Antibody substitutions against a Spirurina MATH domain-containing protein

The site on this MATH domain-containing protein from Spirurina posed a mixed chemical problem. Its strands carried leucines, alanines and tyrosines, while its loops held asparagines and charges of both signs. A binder had to cover greasy surface without leaving polar groups short of partners. All structures and binding effects described here came from computational prediction, and none was measured in an experiment.

Target sequence: MALPGNCLRSNIFRDAALPEACWQLCLYPGGKRLENANNVSLFLKMSSTSPTREVRIKVEYRFYFLNDNDQALFSNVNVGEFHAKPPKGGHSWGLRNIPRQKVSAAMDYQF

Starting antibody Fv, heavy and light variable domains: VH: EVQLQQSGPELVKPGASVKISCKASGYSITFRAINWVKQSHGKSLEWIGDILALNGRISYNQKFKARATLTVDKSSSTAYMELRSLTSEDSAVYYCVKGDSPIVGYSGLDVWGTGTTVTVSS VL: DIVMTQSPASLAVSLGQRATISCRASKSLNEGYNIQLHWYQQKPGQPPKLLIYLVSKLESGVPVRFSGSGSGTDFTLNIHPVEEEDVATYYCQHSDFYTSTFGSGTKLEIK

Folding the sequences together gives this model.
């Protein structure tokens, strides 16, 4: 049973079109915070690949929520402005209150 | 049941090309990368590259990048690998492999295809 | 690229005893929560099969006599007790978003 704030992380991934940024999905099966505890939270996190370089970019991203056969049950599209300011960690956008279901998720994005 | 069915064995001459197909069933090919792996007889596994149909991302092992082309046809759930300028060193079994890639991590190569034997003969 | 070094290249173990297979990465694989280190079994005449993923998690249908451990650069696959059906070659693998590398393999035989 996952507690609020416990997260499962994807591999870090990059896009050659924006080499100064790296990305990670963060899934909170018990919600990100106490008020989200009855739900799942999912966030896309951006970080700078440089210890000093500030990165700011606007991204359209789509979360896909999949069944056990990898078929999309539903999706959610958002536009987020990501702003990484070293030395702080990354910057995240996402959904705090996804109804608890036994699904996996995937993501697509555009700059 | 998840399956990856590959095209049959190929016998080709040096300098030719081969294009191997890999048809996926039992899951949606869109959301999991298809990997390609070479195994020469008596030798270890070599990763060739992968392709993710969702967004078209392709990664290649640099050893193969100049000679390999990965493609996918989402409508037929079929991935392809073309390998060009074949030599006897390319004689091997080639596998397509489904990555099990849940949202939170890359969890390995969970379903292996049937394998395609390529023999390059002079 | 990360180089994966397996040892030993082959080993012979008596039935019922413990087999220990090592995999060493050329640099630390620790990236926060998930370590992308996996183990595969290939029996003669068959495709490889995923055995253990994320260092220590057993793939569905894999007997509990298989176990994985490790962190940083050093990882271990254990088989205890060894059974006749375990005659195979075992490979470790590291993957990230862009690349994947297999170890050279360890051939297990019964004494």
């Amino acid at each position: 049973m996952a507690l609020p704030g416990n997260c499962l992380r994807s591999n870090i991934f990059r896009d050659a079109a924006l080499p100064e940024a790296c990305w990670q999905l963060c899934l909170y099966p018990g919600g990100k915070r106490l008020e989200n505890a009855n739900n799942v939270s999912l966030f896309l996190k951006m970080s700078s690949t440089s210890p000093t370089r500030e990165v700011r970019i606007k991204v359209e991203y789509r979360f896909y929520f999949l069944n056990d056969n990898d078929q999309a049950l539903f999706s959610n599209v958002n536009v987020g402005e990501f702003h990484a300011k070293p030395p702080k960690g990354g910057h995240s956008w996402g959904l705090r209150n996804i109804p608890r279901q036994k699904v996996s998720a995937a993501m697509d994005y555009q700059f | 049941e998840v399956q990856l069915q590959q095209s049959g064995p190929e016998l080709v001459k040096p300098g030719a090309s081969v294009k191997i197909s890999c048809k996926a069933s039992g899951y949606s090919i869109t959301f999991r990368a298809i990997n390609w792996v070479k195994q020469s007889h008596g030798k270890s596994l070599e990763w060739i590259g992968d392709i993710l149909a969702l967004n078209g991302r392709i990664s290649y092992n640099q050893k193969f990048k100049a000679r390999a082309t990965l493609t996918v046809d989402k409508s037929s759930s079929t991935a392809y690998m073309e390998l060009r300028s074949l030599t006897s060193e390319d004689s091997a079994v080639y596998y397509c492999v489904k990555g099990d890639s849940p949202i939170v991590g890359y969890s390995g190569l969970d379903v292996w295809g049937t394998g395609t034997t390529v023999t390059v003969s002079s | 690229d990360i180089v994966m070094t397996q040892s030993p290249a082959s080993l012979a173990v008596s039935l019922g005893q413990r087999a220990t297979i090592s995999c060493r990465a050329s640099k630390s694989l620790n990236e926060g929560y998930n370590i992308q280190l996996h183990w595969y079994q290939q029996k003669p005449g068959q495709p490889p099969k995923l055995l253990i993923y994320l260092v220590s998690k057993l793939e569905s249908g894999v007997p509990v006599r298989f176990s994985g451990s490790g962190s940083g650069t050093d990882f271990t696959l254990n088989i205890h007790p060894v059974e006749e059906e375990d005659v195979a070659t075992y490979y470790c693998q590291h993957s990230d978003f862009y690349t994947s590398t297999f170890g050279s393999g360890t051939k297990l035989e019964i004494k």

Numbering runs sequentially along each chain, and antibody residues are always marked heavy or light. Each variant was built on and compared with the reference, meaning the best design up to that point. The first reference was the starting Fv, which could not be placed on the target with confidence.

For the variant with K to L at heavy position 98 and Y to F at light position 98, predicted binding deteriorated. The substitutions removed a charge from the base of CDR-H3 and a hydroxyl from CDR-L3. Neither design had a reliable pose, so contacts could not explain the decline.

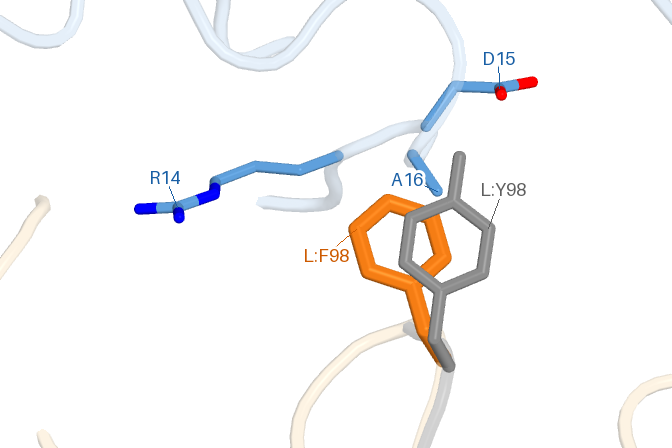
Light Y to F at position 98 near target R14, D15 and A16, with the old side chain gray, the new one orange and target residues blue, as in all close-ups. The close-ups each come from a single predicted structure, whose polar contacts are dashed; the description keeps to bonds found in a majority of the models.

After Y to T at heavy position 106, the binder was predicted to hold the target more loosely than the reference did. A large aromatic ring in CDR-H3 gave way to a small polar side chain, and the binder's placement remained uncertain.

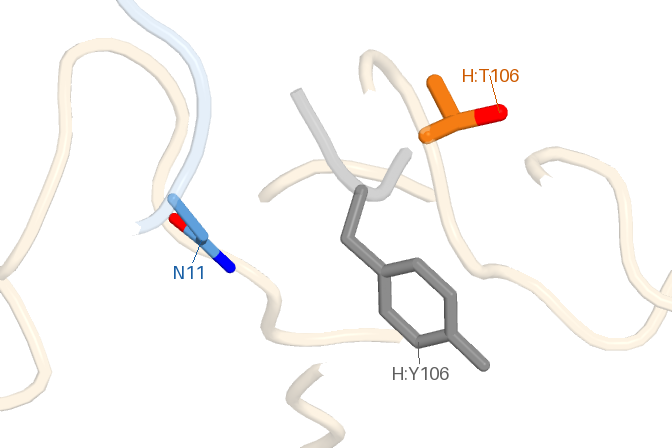
Heavy Y to T at position 106, shown with target N11.

With L to R at heavy position 54 and V to Q at heavy position 104, the modelled interaction was undermined. Both traded hydrophobic side chains for polar ones, in CDR-H2 and CDR-H3 respectively. Losing greasy surface may have mattered, but there was no dependable pose to confirm it.

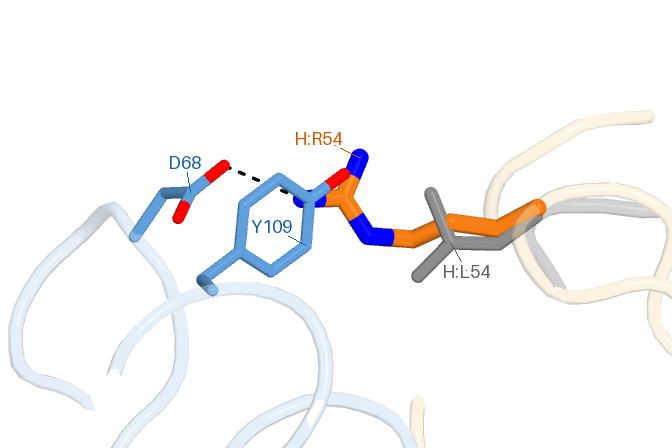
Heavy L to R at position 54, shown with target D68 and Y109.

Given I to Q at heavy position 103, V to I at heavy position 104 and Q to G at light position 36, binding was expected to decrease. CDR-H3 gained an amide beside a slightly larger hydrophobe, and CDR-L1 lost a side chain. The pose stayed unresolved, and the three effects could not be separated.

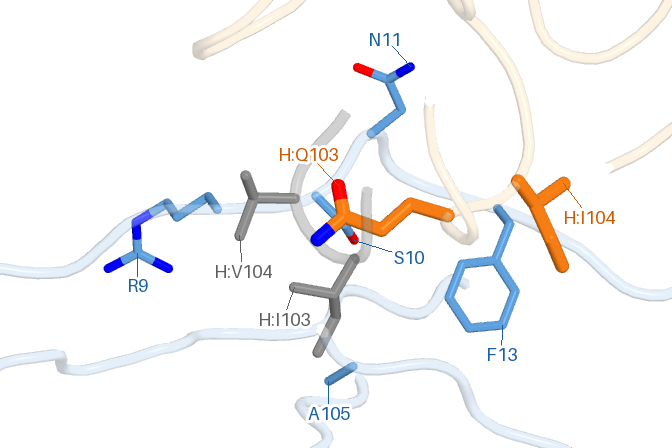
Heavy I to Q at position 103 and V to I at position 104, shown with target R9, S10, N11, F13 and A105.

Introduced together, V to P at heavy position 104 and Y to R at heavy position 106 compromised the predicted affinity. Proline restricted the CDR-H3 backbone and arginine added a charge, but no trustworthy contacts emerged to account for the result. The starting Fv remained the reference.

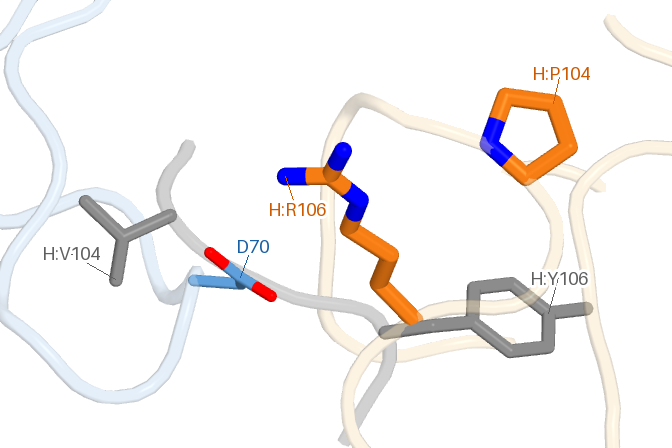
Heavy V to P at position 104 and Y to R at position 106, shown with target D70.

The binder bearing G to Q at heavy position 99, G to E at light position 32 and F to Y at light position 97 far outperformed the reference in the predictions. A defined pose appeared, with light Y97 of CDR-L3 resting against target F13. Light E32 in CDR-L1 only grazed target N11, and heavy Q99 in CDR-H3 made no consistent target contact. The aromatic pairing was plausibly useful, and replacing two glycines may have steadied the loops, but no single substitution could be credited. All three were carried into the new reference.

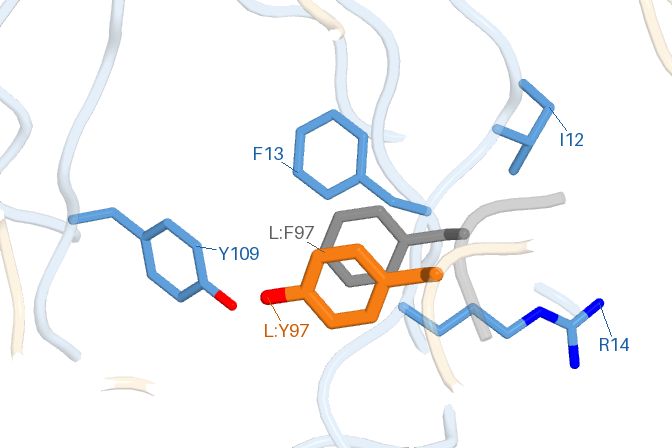
Light F to Y at position 97, shown with target I12, F13, R14 and Y109.

For the variant with P to L at heavy position 102, predicted binding deteriorated sharply. This CDR-H3 proline had no lasting contact with the target, yet with leucine the pose became unreliable. An indirect effect on loop shape in this particular reference was one possible cause, and the proline stayed.

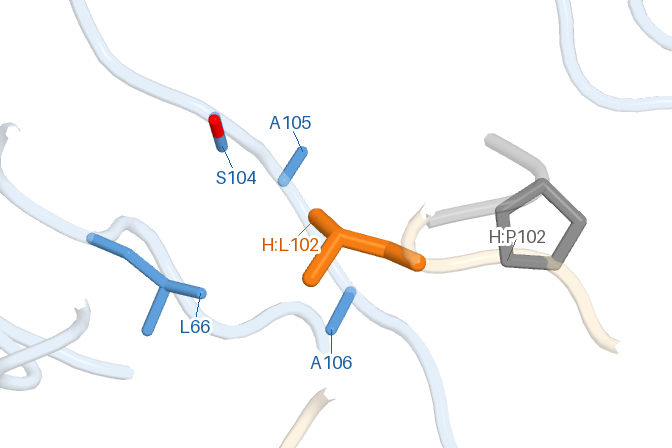
Heavy P to L at position 102, shown with target L66, S104, A105 and A106.

After N to D at light position 34, the binder was predicted to hold the target far more loosely. In CDR-L1, light N34 had hydrogen-bonded to the backbone of target R9 and twice to target N11, once through backbone. With aspartate, no dependable pose remained. Asparagine can both donate and accept hydrogen bonds, whereas the aspartate side chain only accepts, so the missing donor and added charge probably disrupted this network. The asparagine was retained.

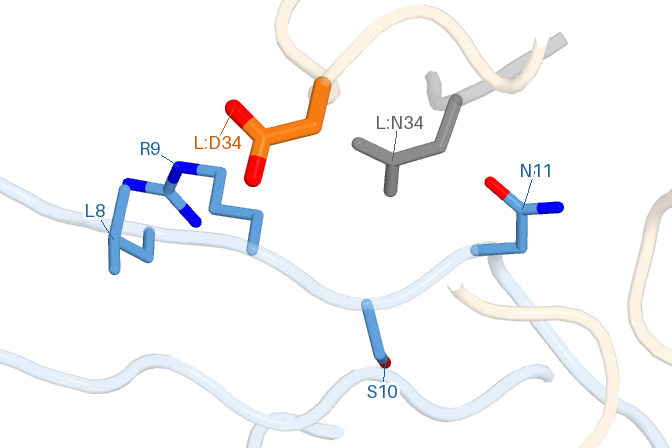
Light N to D at position 34, shown with target L8, R9, S10 and N11.

Once Y to K at heavy position 27 was made, the modelled interaction was strengthened. The CDR-H1 tyrosine had only brushed target N69 and D70. Lysine hydrogen-bonded to the backbone of target D68 and lay against N69, although heavy S28 lost its packing on target D70. A flexible, positively charged donor appeared to suit this acidic loop, even without forming a salt bridge. This variant became the reference.

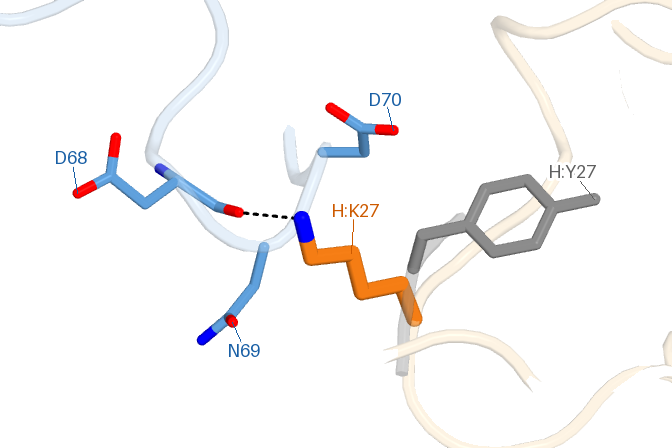
Heavy Y to K at position 27, shown with target D68, N69 and D70.

With P to L at heavy position 102 applied to this reference, binding was expected to stay about level. Here the proline had packed against target A106, while leucine made only glancing contact with target S104. Elsewhere, heavy I103 and V104 gained packing on target L27, and heavy S28 formed a backbone-to-backbone hydrogen bond with target N69. The gains may have offset the loss, and the contrast with the earlier attempt suggested that the effect depended on the surrounding sequence. The reference was unchanged.

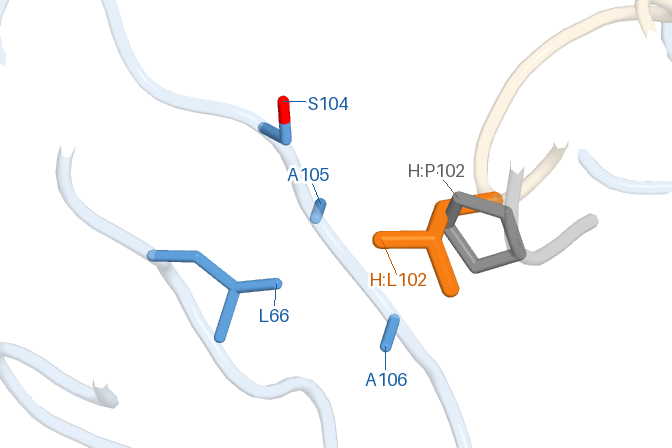
Heavy P to L at position 102, drawn with target L66, S104, A105 and A106.

Introduced into the same reference, N to D at light position 34 severely compromised the predicted affinity. The hydrogen bonds from light N34 to target R9 and N11 vanished, and aspartate hardly reached N11. Neighbouring light Y33 also lost its backbone hydrogen bond to that residue. Light Y98 exchanged a hydrogen bond to the backbone of target R14 for one to A16, and packed against target D15 and A16. These new contacts evidently did not compensate, which again pointed to the value of the amide. The substitution was dropped.

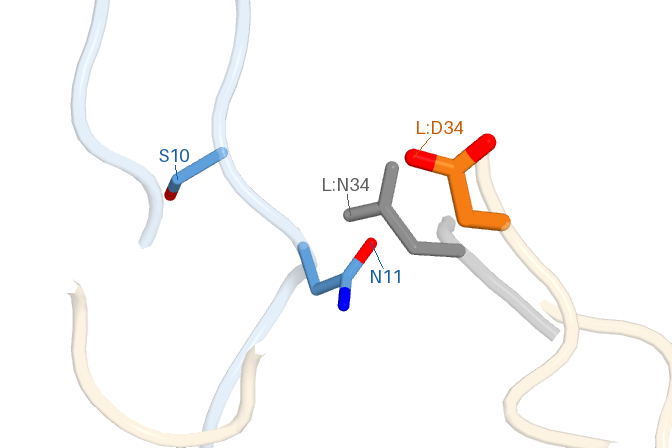
Light N to D at position 34, shown with target S10 and N11.

The binder bearing F to I at heavy position 31, V to T at heavy position 104 and Q to I at light position 36 fell far short of the reference in the predictions. Heavy F31 in CDR-H1 had nestled against target Y64, L66, A72 and A106, heavy V104 had packed on target L25, and light Q36 had skimmed target N11. The variant could not be placed reliably. Isoleucine may have covered the hydrophobic patch less well than a ring, and threonine may have been too polar beside a leucine, but neither was tested alone.

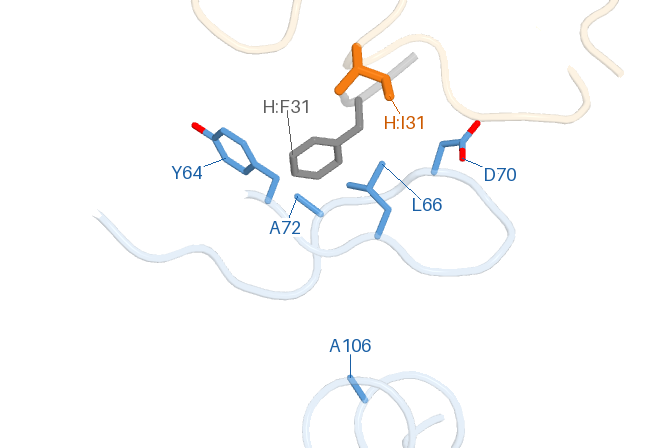
Heavy F to I at position 31, shown with target Y64, L66, D70, A72 and A106.

For the variant with S to T at heavy position 28, R to S at heavy position 32 and Y to L at light position 33, predicted binding deteriorated greatly. Heavy S28 had only lightly touched target N69 and D70, but heavy R32 had formed a salt bridge with D70. Light Y33 had packed against target R9, I12 and Q24, with a backbone hydrogen bond to N11. No credible pose survived. Losing the charge pair, the broad ring or both was a likely cause, and the reference stood.

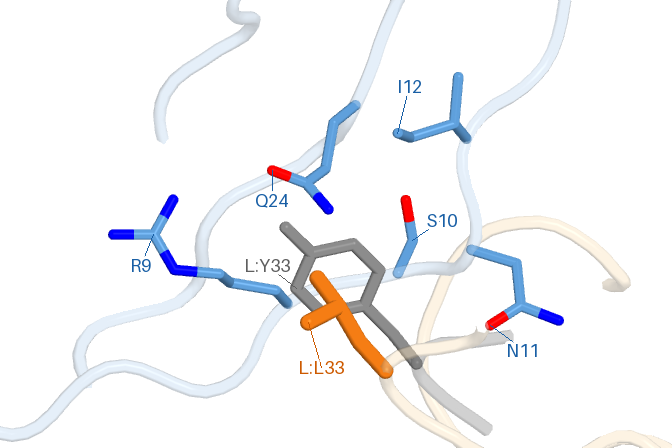
Light Y to L at position 33, shown with target R9, S10, N11, I12 and Q24.

After D to G at heavy position 100 and P to L at heavy position 102, the binder was predicted to hold the target more tightly. Heavy position 100 had no steady hold on the target before or after, and heavy L102 again gave up the proline's packing on target A106 to graze S104. The gains lay elsewhere: heavy I103 packed against target L8 and L27, and heavy R32 hydrogen-bonded to target S104. Since leucine alone had been neutral in this reference, the glycine or the pairing probably made the difference, perhaps by letting CDR-H3 settle against the target's leucines. Both substitutions were kept.

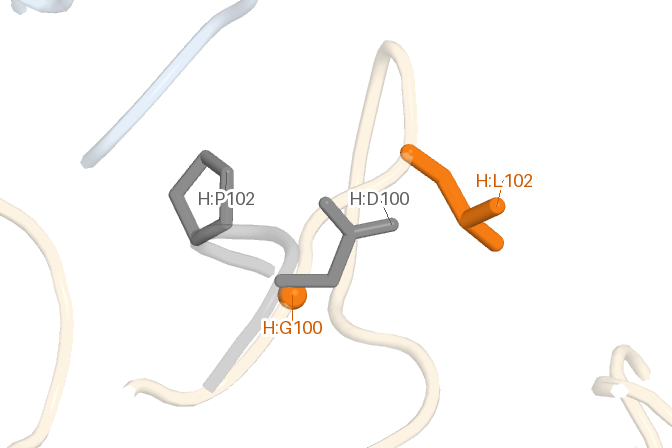
Heavy D to G at position 100 and P to L at position 102, with no target residue near enough to be drawn.

That variant was the best overall, with a confidently modelled interface and far better predicted binding than the start. It carried heavy K27, Q99, G100 and L102, and light E32 and Y97.

Final sequence: VH: EVQLQQSGPELVKPGASVKISCKASGKSITFRAINWVKQSHGKSLEWIGDILALNGRISYNQKFKARATLTVDKSSSTAYMELRSLTSEDSAVYYCVKQGSLIVGYSGLDVWGTGTTVTVSS VL: DIVMTQSPASLAVSLGQRATISCRASKSLNEEYNIQLHWYQQKPGQPPKLLIYLVSKLESGVPVRFSGSGSGTDFTLNIHPVEEEDVATYYCQHSDYYTSTFGSGTKLEIK

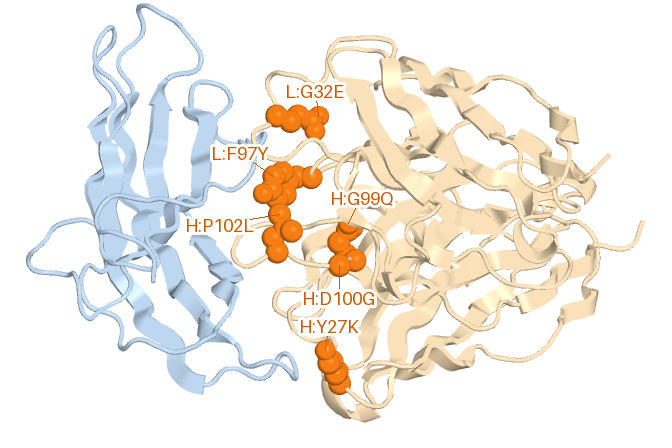
The final complex, with the target pale blue, the binder pale orange and side chains that differ from the start as orange spheres.

The predictions favored hydrophobic side chains over the target's greasy patches: an aromatic ring at heavy 31 against Y64, L66, A72 and A106, and aliphatic residues at heavy 103 and 104 against L8 and L27. Heavy I103 also paired its backbone with that of target A105. At the acidic loop from target D68 to D70, they favored positive hydrogen-bond donors, namely heavy K27 and R32. The loop from target R9 to R14 was best met by an amide at light 34 and tyrosines at light 33, 97 and 98. CDR-H2 completed the modelled interface, with heavy L54 on target Y64 and D108, heavy N55 hydrogen-bonded to D108, and heavy R57 bonded to target Y109 and ion-paired with D15, though none was tested alone.

The clearest thing to avoid was aspartate at light 34. The predictions also disfavored combinations that removed the rings at heavy 31 or light 33, removed the charge at heavy 32, or made heavy 54, 103 or 104 polar. Leucine at heavy 102 depended on context and accompanied a predicted gain only alongside glycine at heavy 100.